# Nanobody interface on a HicB family antitoxin

An aspartate on a strand of the target, gripped by the backbone of the nanobody's CDR2 loop, is the most distinctive residue of this site. The target is a type II toxin-antitoxin system HicB family antitoxin from Cytophagales, possibly just one domain of it.

Target sequence: MRPTLKASGNIQSGGNQANFENIPIFVLQEGNAIIYYSPVFDLSGYGNTENEARESLKVAIEEFFRYTMNKKTLEAELSRLGWTKLKRKKKFVQLAMTDMIKNHAYLSEIINEYDFRKQTMPVAIPA

Starting nanobody: QVQLQESGGGLVQPGGSLRLSCAASGTTFRLAPMGWYRQAPGKERELVASIMGLRRTEYAESVEGRFTISRDNVKNTLYLQMNSLKPEDTAMYYCRDEHSNSWGQGTQVTVSS

A model of the two together, with the target as the first chain:
């Protein structure tokens, strides 16, 4: 039996505001550095402490949203990353980790090579 | 301590190609965000290309479609393949570890007709 893990979020204000929750994060070590990797965005942060790595990842995610909002490509990019848009609700959801690994074969290679912990984080992008 | 060493720059004619390499030491960087920057004389250093996860890449508009960033995690090396080079690509090119704010020494690319 697998746990149900659902990252979700919405996009508002004509595509200029976003609020996402339960963003999955793998916390791992590479050499002397700590890496926060989020597979649902395929983004990483890096730091000498967990706080630094978490903040680094948060900045990367914020830049992803700003970039894709400015180019009007956010929904297409979320779809490529495996997010599903729920009709009528203007809400995006991501599948459980097991299903994400099926959709992202390269992810299983990295996961198999690291000792890792799991966390989550919210992301808010104001208009 | 991350140390970065660029190589592969040189003089090339317009339309030509070069492949830049950035050897990293002092860390394994399979998932680390990395980037290539360039600085032409009298201009600010600008981002050219970045790799931010396993496969997520971004490019400056001026190089999109012509340049490709990649990394080889076995060799611990970041690459920039530069095709269809133009005189405006002339600059010193720098590799950067985005977290540690570590820079390489740079490698000169000169595109001259």
């Amino acid at each position: 039996m697998r746990p149900t893990l659902k990252a979700s979020g919405n996009i508002q204000s004509g595509g200029n505001q976003a609020n996402f929750e339960n963003i999955p994060i793998f916390v791992l070590q590479e050499g002397n550095a700590i890496i926060y990797y989020s597979p649902v965005f395929d983004l990483s942060g890096y730091g000498n402490t967990e706080n630094e790595a978490r903040e680094s990842l948060k900045v990367a995610i914020e830049e992803f949203f700003r970039y894709t909002m400015n180019k009007k490509t956010l929904e297409a990019e979320l779809s490529r990353l495996g997010w599903t848009k729920l009709k009528r609700k203007k809400k995006f959801v991501q599948l459980a980790m097991t299903d994400m690994i099926k959709n992202h074969a390269y992810l299983s290679e990295i996961i198999n090579e690291y000792d890792f912990r799991k966390q989550t984080m919210p992301v808010a992008i104001p208009a | 301590q991350v140390q970065l060493q660029e190589s592969g720059g040189g003089l090339v004619q317009p339309g030509g190609s070069l492949r830049l390499s950035c050897a990293a030491s002092g860390t394994t960087f399979r998932l680390a965000p990395m980037g290539w920057y360039r600085q032409a004389p009298g201009k600010e250093r600008e981002l050219v290309a970045s790799i931010m996860g396993l496969r997520r890449t971004e490019y400056a508009e001026s190089v999109e479609g012509r340049f490709t960033i990649s990394r080889d995690n076995v060799k611990n090396t970041l690459y920039l393949q530069m095709n269809s080079l133009k005189p405006e690509d002339t600059a010193m090119y720098y590799c950067r570890d985005e977290h540690s704010n570590s820079w390489g020494q740079g490698t000169q690319v000169t595109v001259s007709s």

All structures and binding outcomes here are computational estimates, and none has been measured. Numbering is sequential along each chain, without an antibody scheme, which makes the aspartate Asp42. Replacements are always in the binder, and each design is built on and compared with the incumbent, the best design so far.

## CDR2 around target Asp42

The first design combines L54F and R56N. Binder Leu54 and Arg56 both make backbone hydrogen bonds to target Asp42. Leu54 rests on the target's Tyr106 and Ile110, while Arg56 lies against its Asp42, Leu43 and Phe64, forming a salt bridge with Glu77 close to the like-charged Arg80.

The pair is predicted to improve binding greatly and becomes the incumbent. Phe54 extends the packing to target Tyr37 and Asp42. Asn56 hydrogen-bonds to the backbone of target Phe41 and reaches Leu81, and binder Arg55 gains hydrogen bonds around target Pro39, Arg80 and Leu81. Fuller packing and relief of charge repulsion may both contribute, but this design cannot separate them.

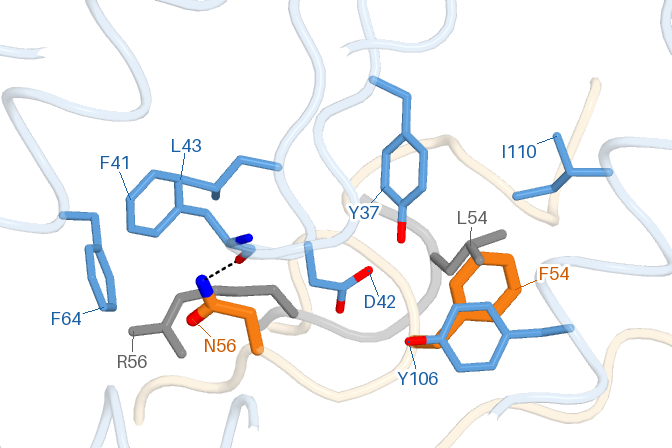
L54F and R56N near target Tyr37, Asp42, Phe64 and Tyr106, with old side chains gray, new ones orange and target residues blue. The close-ups each come from a single predicted structure, whose polar contacts are dashed; some don't hold up in repeat predictions, and the text doesn't count them.

G53R puts a long, charged side chain on a glycine that only grazes target Asp42. It is predicted to impair binding severely. No reliable bound arrangement emerges, perhaps because the loop has no room for it or needs glycine's backbone freedom.

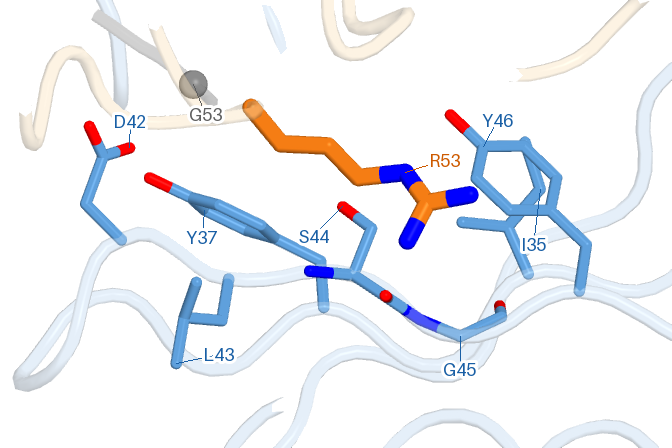
G53R laid onto the earlier design's pose, near target Tyr37, Asp42 and Ser44.

## CDR1 and CDR3 at target Tyr46 and Glu30

P33N replaces a CDR1 proline that leans on target Tyr46. The prediction is that it strongly impairs binding. Asn33 keeps that contact and adds a backbone hydrogen bond, but binder Arg55 loses its hold on target Pro39 and Leu81. Proline's rigidity may help position the neighboring loops.

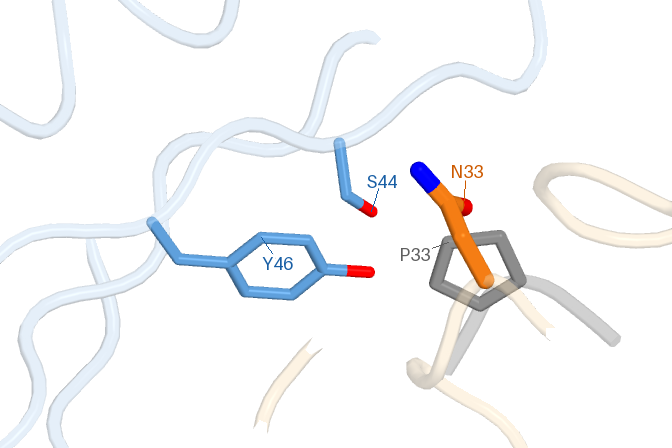
P33N beside target Ser44 and Tyr46.

The next design joins N56R in CDR2 to H99F in CDR3. Binder Asn56 bonds to target Phe41 and Asp42 and packs against Phe64 and Leu81, while binder His99 touches target Tyr46. Together the replacements are predicted to impair binding heavily. Phe99 adds target Ala33, but Arg56 gives up Phe41 and Leu81 without recovering its salt bridge. Those losses are a plausible cause, though neither replacement is isolated.

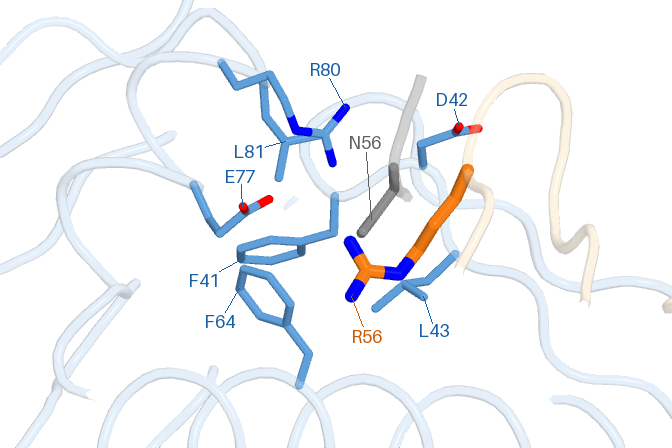
N56R among target Phe41, Asp42, Phe64, Glu77 and Arg80.

T28H changes a CDR1 threonine resting against target Glu30. Predicted binding is about the same, and the incumbent stays. His28 finds no lasting partner, suggesting that this contact is dispensable.

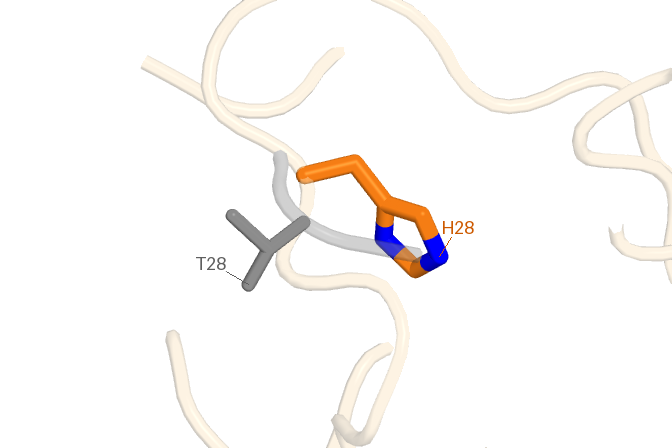
T28H, with the old binder laid onto the new pose and no target residue close enough to draw.

## The CDR2 flank and the target helices

Y59I replaces a tyrosine that only brushes target Tyr67 and Lys71. The modelled binding hardly moves, so Tyr59 is kept. Isoleucine is just as loosely engaged, as expected at the rim of an interface.

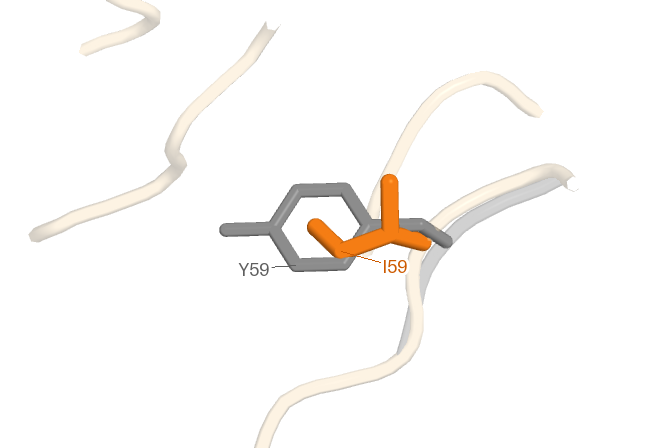
Y59I, with no target residue near enough to be shown.

R55S shortens an arginine that hydrogen-bonds to target Pro39, Asp42, Arg80, Leu81 and Tyr106, and also packs along the last two and Asp42. This is predicted to impair binding. Ser55 still bonds to target Asp42 and Arg80, but appears too short to span the surrounding groups as arginine does.

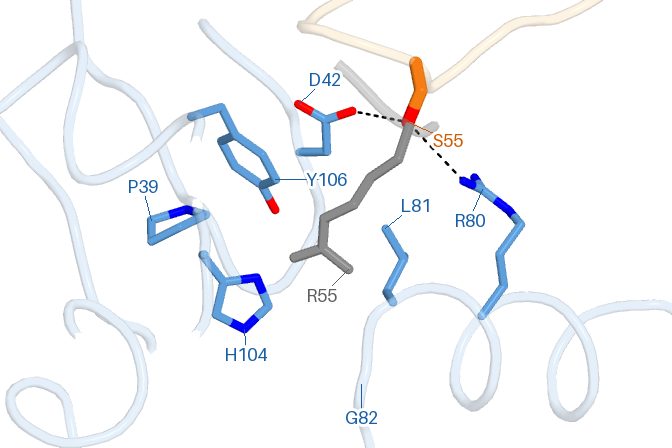
R55S near target Pro39, Asp42, Arg80, Leu81 and Tyr106.

## The hydrophobic surface around target Tyr37

L31F enlarges a CDR1 leucine that sits on target Ile35 and Tyr37, with a backbone hydrogen bond to Tyr46. The replacement is predicted to improve binding, and this design takes over as the incumbent. Phe31 keeps those contacts and also reaches target Leu28, Ile110 and Tyr114. The ring probably fills the nonpolar space between strands and helix more completely, outweighing losses such as the salt bridge from binder Glu64 to target Lys71.

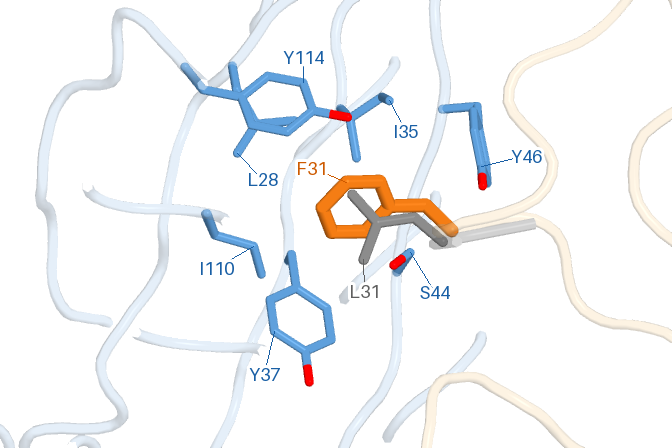
L31F among target Leu28, Ile35, Tyr37, Ile110 and Tyr114.

F54Y adds a hydroxyl to the ring lying against target Tyr37, Asp42, Tyr106 and Ile110. Binding is predicted to stay much as it is, and Phe54 remains. Tyr54 has the same partners, so the hydroxyl seems to be tolerated without adding anything.

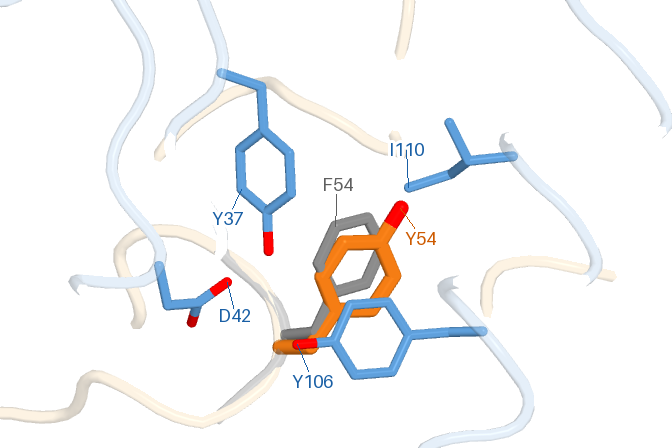
F54Y against target Tyr37, Asp42, Tyr106 and Ile110.

F54L returns that same ring to the original leucine. This is predicted to impair binding sharply. Leu54 no longer packs on target Asp42 or Ile110, and binder Arg55 loses its bonds to the target's Pro39 and Leu81 backbone. The aromatic ring therefore seems both to cover the surface and to support its neighbor, and it probably supplied part of the first design's gain.

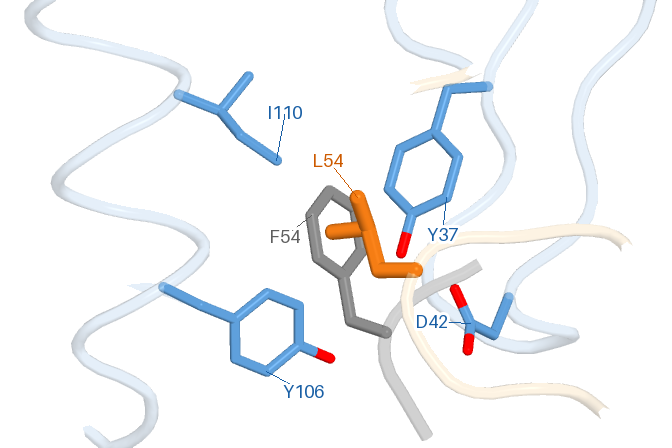
F54L with target Tyr37, Asp42, Tyr106 and Ile110.

## The CDR2 tip near target Phe41

N56M swaps in a longer, nonpolar side chain for the asparagine that bonds to the backbone of target Phe41 and packs on Asp42, Phe64 and Leu81. Modelling indicates that it greatly impairs binding. Met56 loses Phe41 and Leu81, and binder Phe54 and Arg55 lose packing too. Despite the hydrophobic surroundings, the position seems to need a compact hydrogen-bonding group.

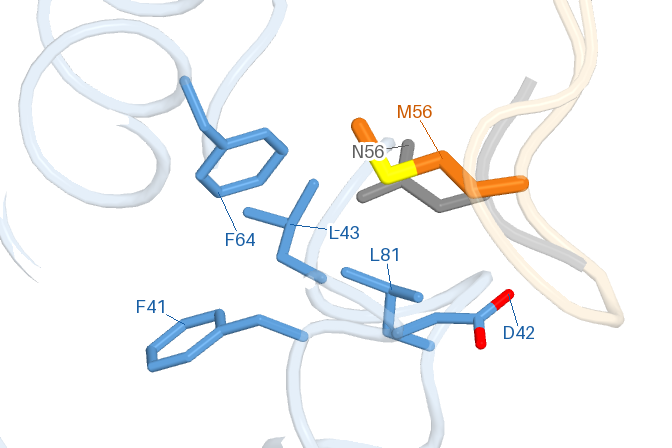
N56M near target Phe41, Asp42, Phe64 and Leu81.

G53Y and F54Y come together, changing the glycine that skims target Asp42 and the ring on target Tyr37, Tyr106 and Ile110. The combination is predicted to impair binding drastically. No dependable complex is obtained. Since F54Y alone is neutral, Tyr53 is the likely cause, echoing the effect of arginine there.

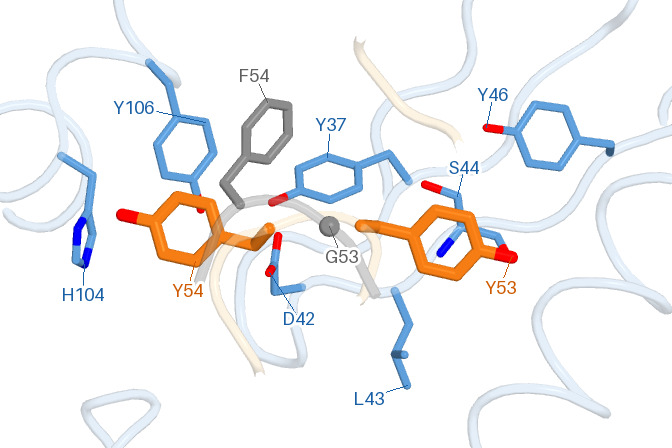
G53Y and F54Y laid onto the earlier design's pose, near target Tyr37, Asp42, Ser44 and Tyr106.

N56D keeps the shape of the asparagine bonded to target Phe41 and Asp42, but makes it acidic. Here the replacement is predicted to impair binding profoundly. The binder has no trustworthy placement, so contacts offer no explanation. Chemically, aspartate lacks the amide's hydrogen-bond donor and would put negative charge beside target Asp42.

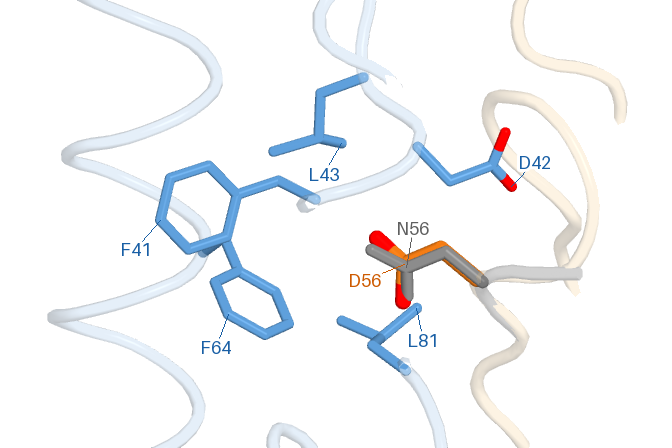
N56D laid onto the earlier design's pose, by target Phe41, Asp42 and Phe64.

## CDR1 between target Leu28 and Tyr114

F31Y adds a hydroxyl to the ring enclosed by target Leu28, Ile35, Tyr37, Ile110 and Tyr114. It is predicted to impair binding. Tyr31 retains these partners and adds packing on Tyr46, while binder Phe54 loses target Ile110. The hydroxyl may be costly to bury, or may nudge the adjacent ring aside.

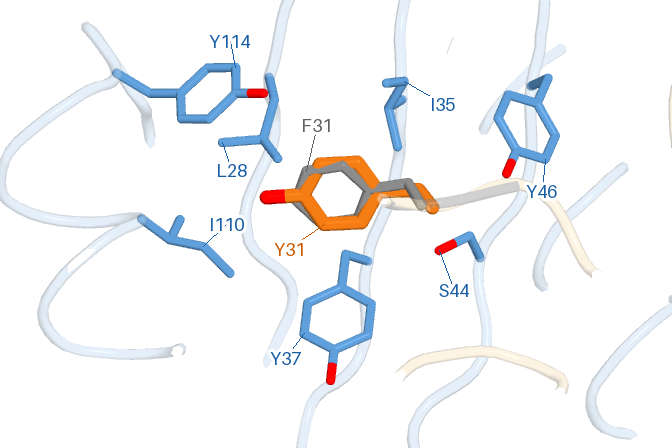
F31Y among target Leu28, Ile35, Tyr37, Tyr46 and Tyr114.

R30N replaces the arginine that forms a salt bridge with target Glu113. The computed outcome is essentially unchanged, and Arg30 stays. Asn30 hydrogen-bonds to target Glu30 and Tyr114 instead, so different polar contacts appear interchangeable here.

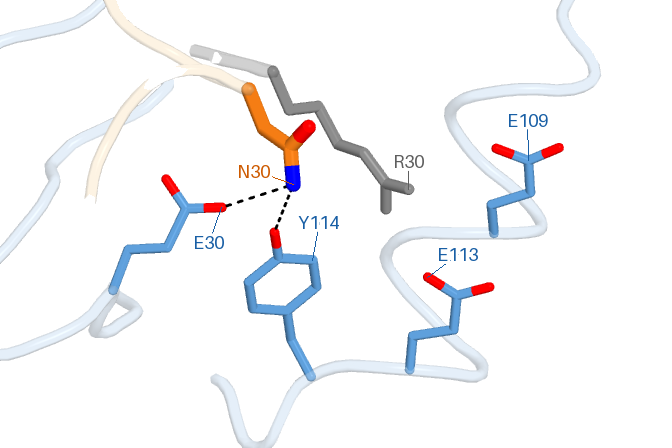
R30N near target Glu30, Glu113 and Tyr114.

Another design pairs F31Y with N56W, altering the ring on target Ile35 and Tyr37 and the amide bonded to target Phe41. Binding is predicted to be severely impaired. No convincing pose is found. F31Y alone costs less, which suggests that bulky Trp56 adds to the damage.

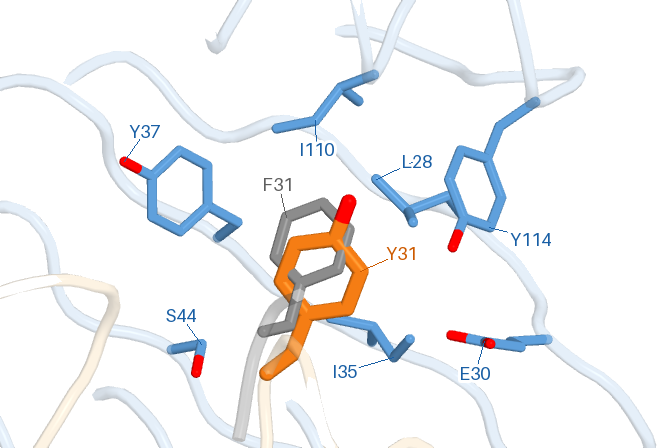
F31Y near target Leu28, Ile35, Tyr37 and Tyr114.

R30N and F31R together change the salt-bridge partner of target Glu113 and the ring packed between target Leu28, Tyr37 and Ile110. They are predicted to impair binding by a wide margin. The bound geometry is left uncertain. With R30N neutral by itself, the probable cause is the charge of Arg31 in a hydrophobic pocket.

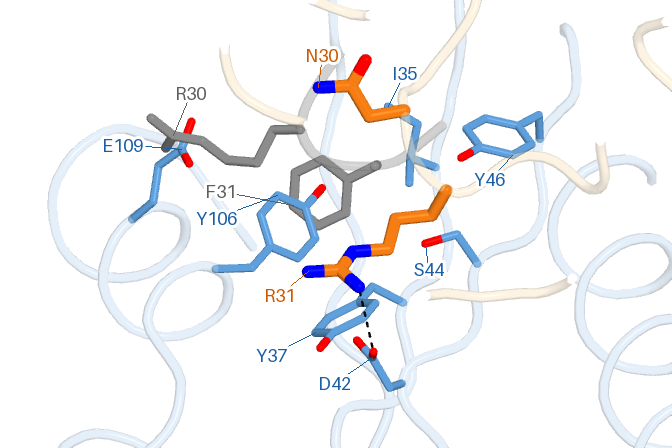
R30N and F31R with target Ile35, Tyr37, Asp42 and Tyr46.

## CDR3 along the target strand

H99W enlarges the histidine that touches only target Tyr46. This is predicted to improve binding, making the design the new incumbent. Trp99 spreads over target Ile35, Ser44, Gly45 and Tyr46, and takes up a backbone hydrogen bond to Tyr46 as binder Phe31 and Ala32 release theirs. The broad indole probably suits the flat surface left by the small serine and glycine.

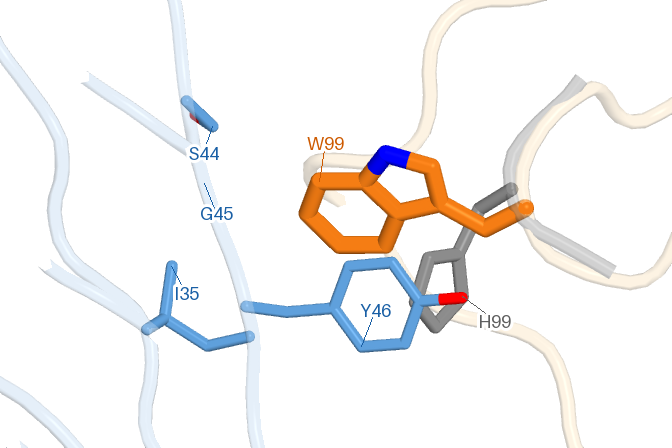
H99W over target Ile35, Ser44, Gly45 and Tyr46.

## What the site asks of a binder

The best design overall carries L31F, L54F, R56N and H99W. It is predicted to improve binding greatly over the starting nanobody, and its interface is modelled with confidence.

Final nanobody: QVQLQESGGGLVQPGGSLRLSCAASGTTFRFAPMGWYRQAPGKERELVASIMGFRNTEYAESVEGRFTISRDNVKNTLYLQMNSLKPEDTAMYYCRDEWSNSWGQGTQVTVSS

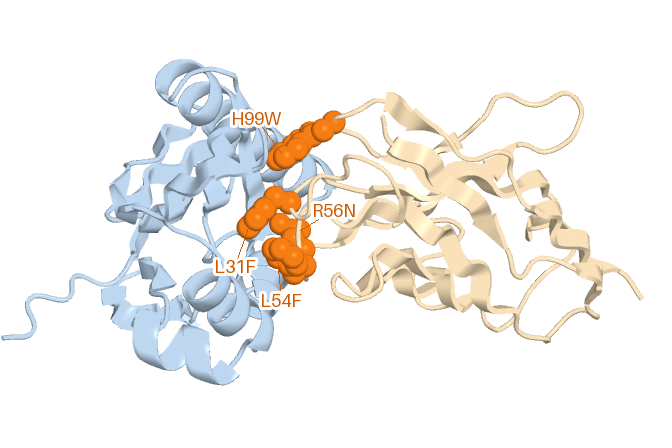
The final complex, with the target pale blue, the binder pale orange and side chains that differ from the start as orange spheres.

The predictions favor aromatic side chains around a polar core. Binder position 31 prefers phenylalanine in the pocket lined by target Leu28, Ile35, Tyr37, Ile110 and Tyr114. Position 54 takes phenylalanine or tyrosine against target Tyr37, Tyr106 and Ile110, and position 99 favors tryptophan across target Ser44 to Tyr46. In the core, the backbone of binder residues 54 to 56 holds target Asp42, with long Arg55 and small, neutral Asn56 bonding to nearby target backbone.

The models also favor keeping binder Gly53 and Pro33, whereas positions 28, 30 and 59 tolerate the replacements tried. They argue against bulk at 53, leucine at 54, a short side chain at 55, charged or larger residues at 56, and a hydroxyl or charge at 31.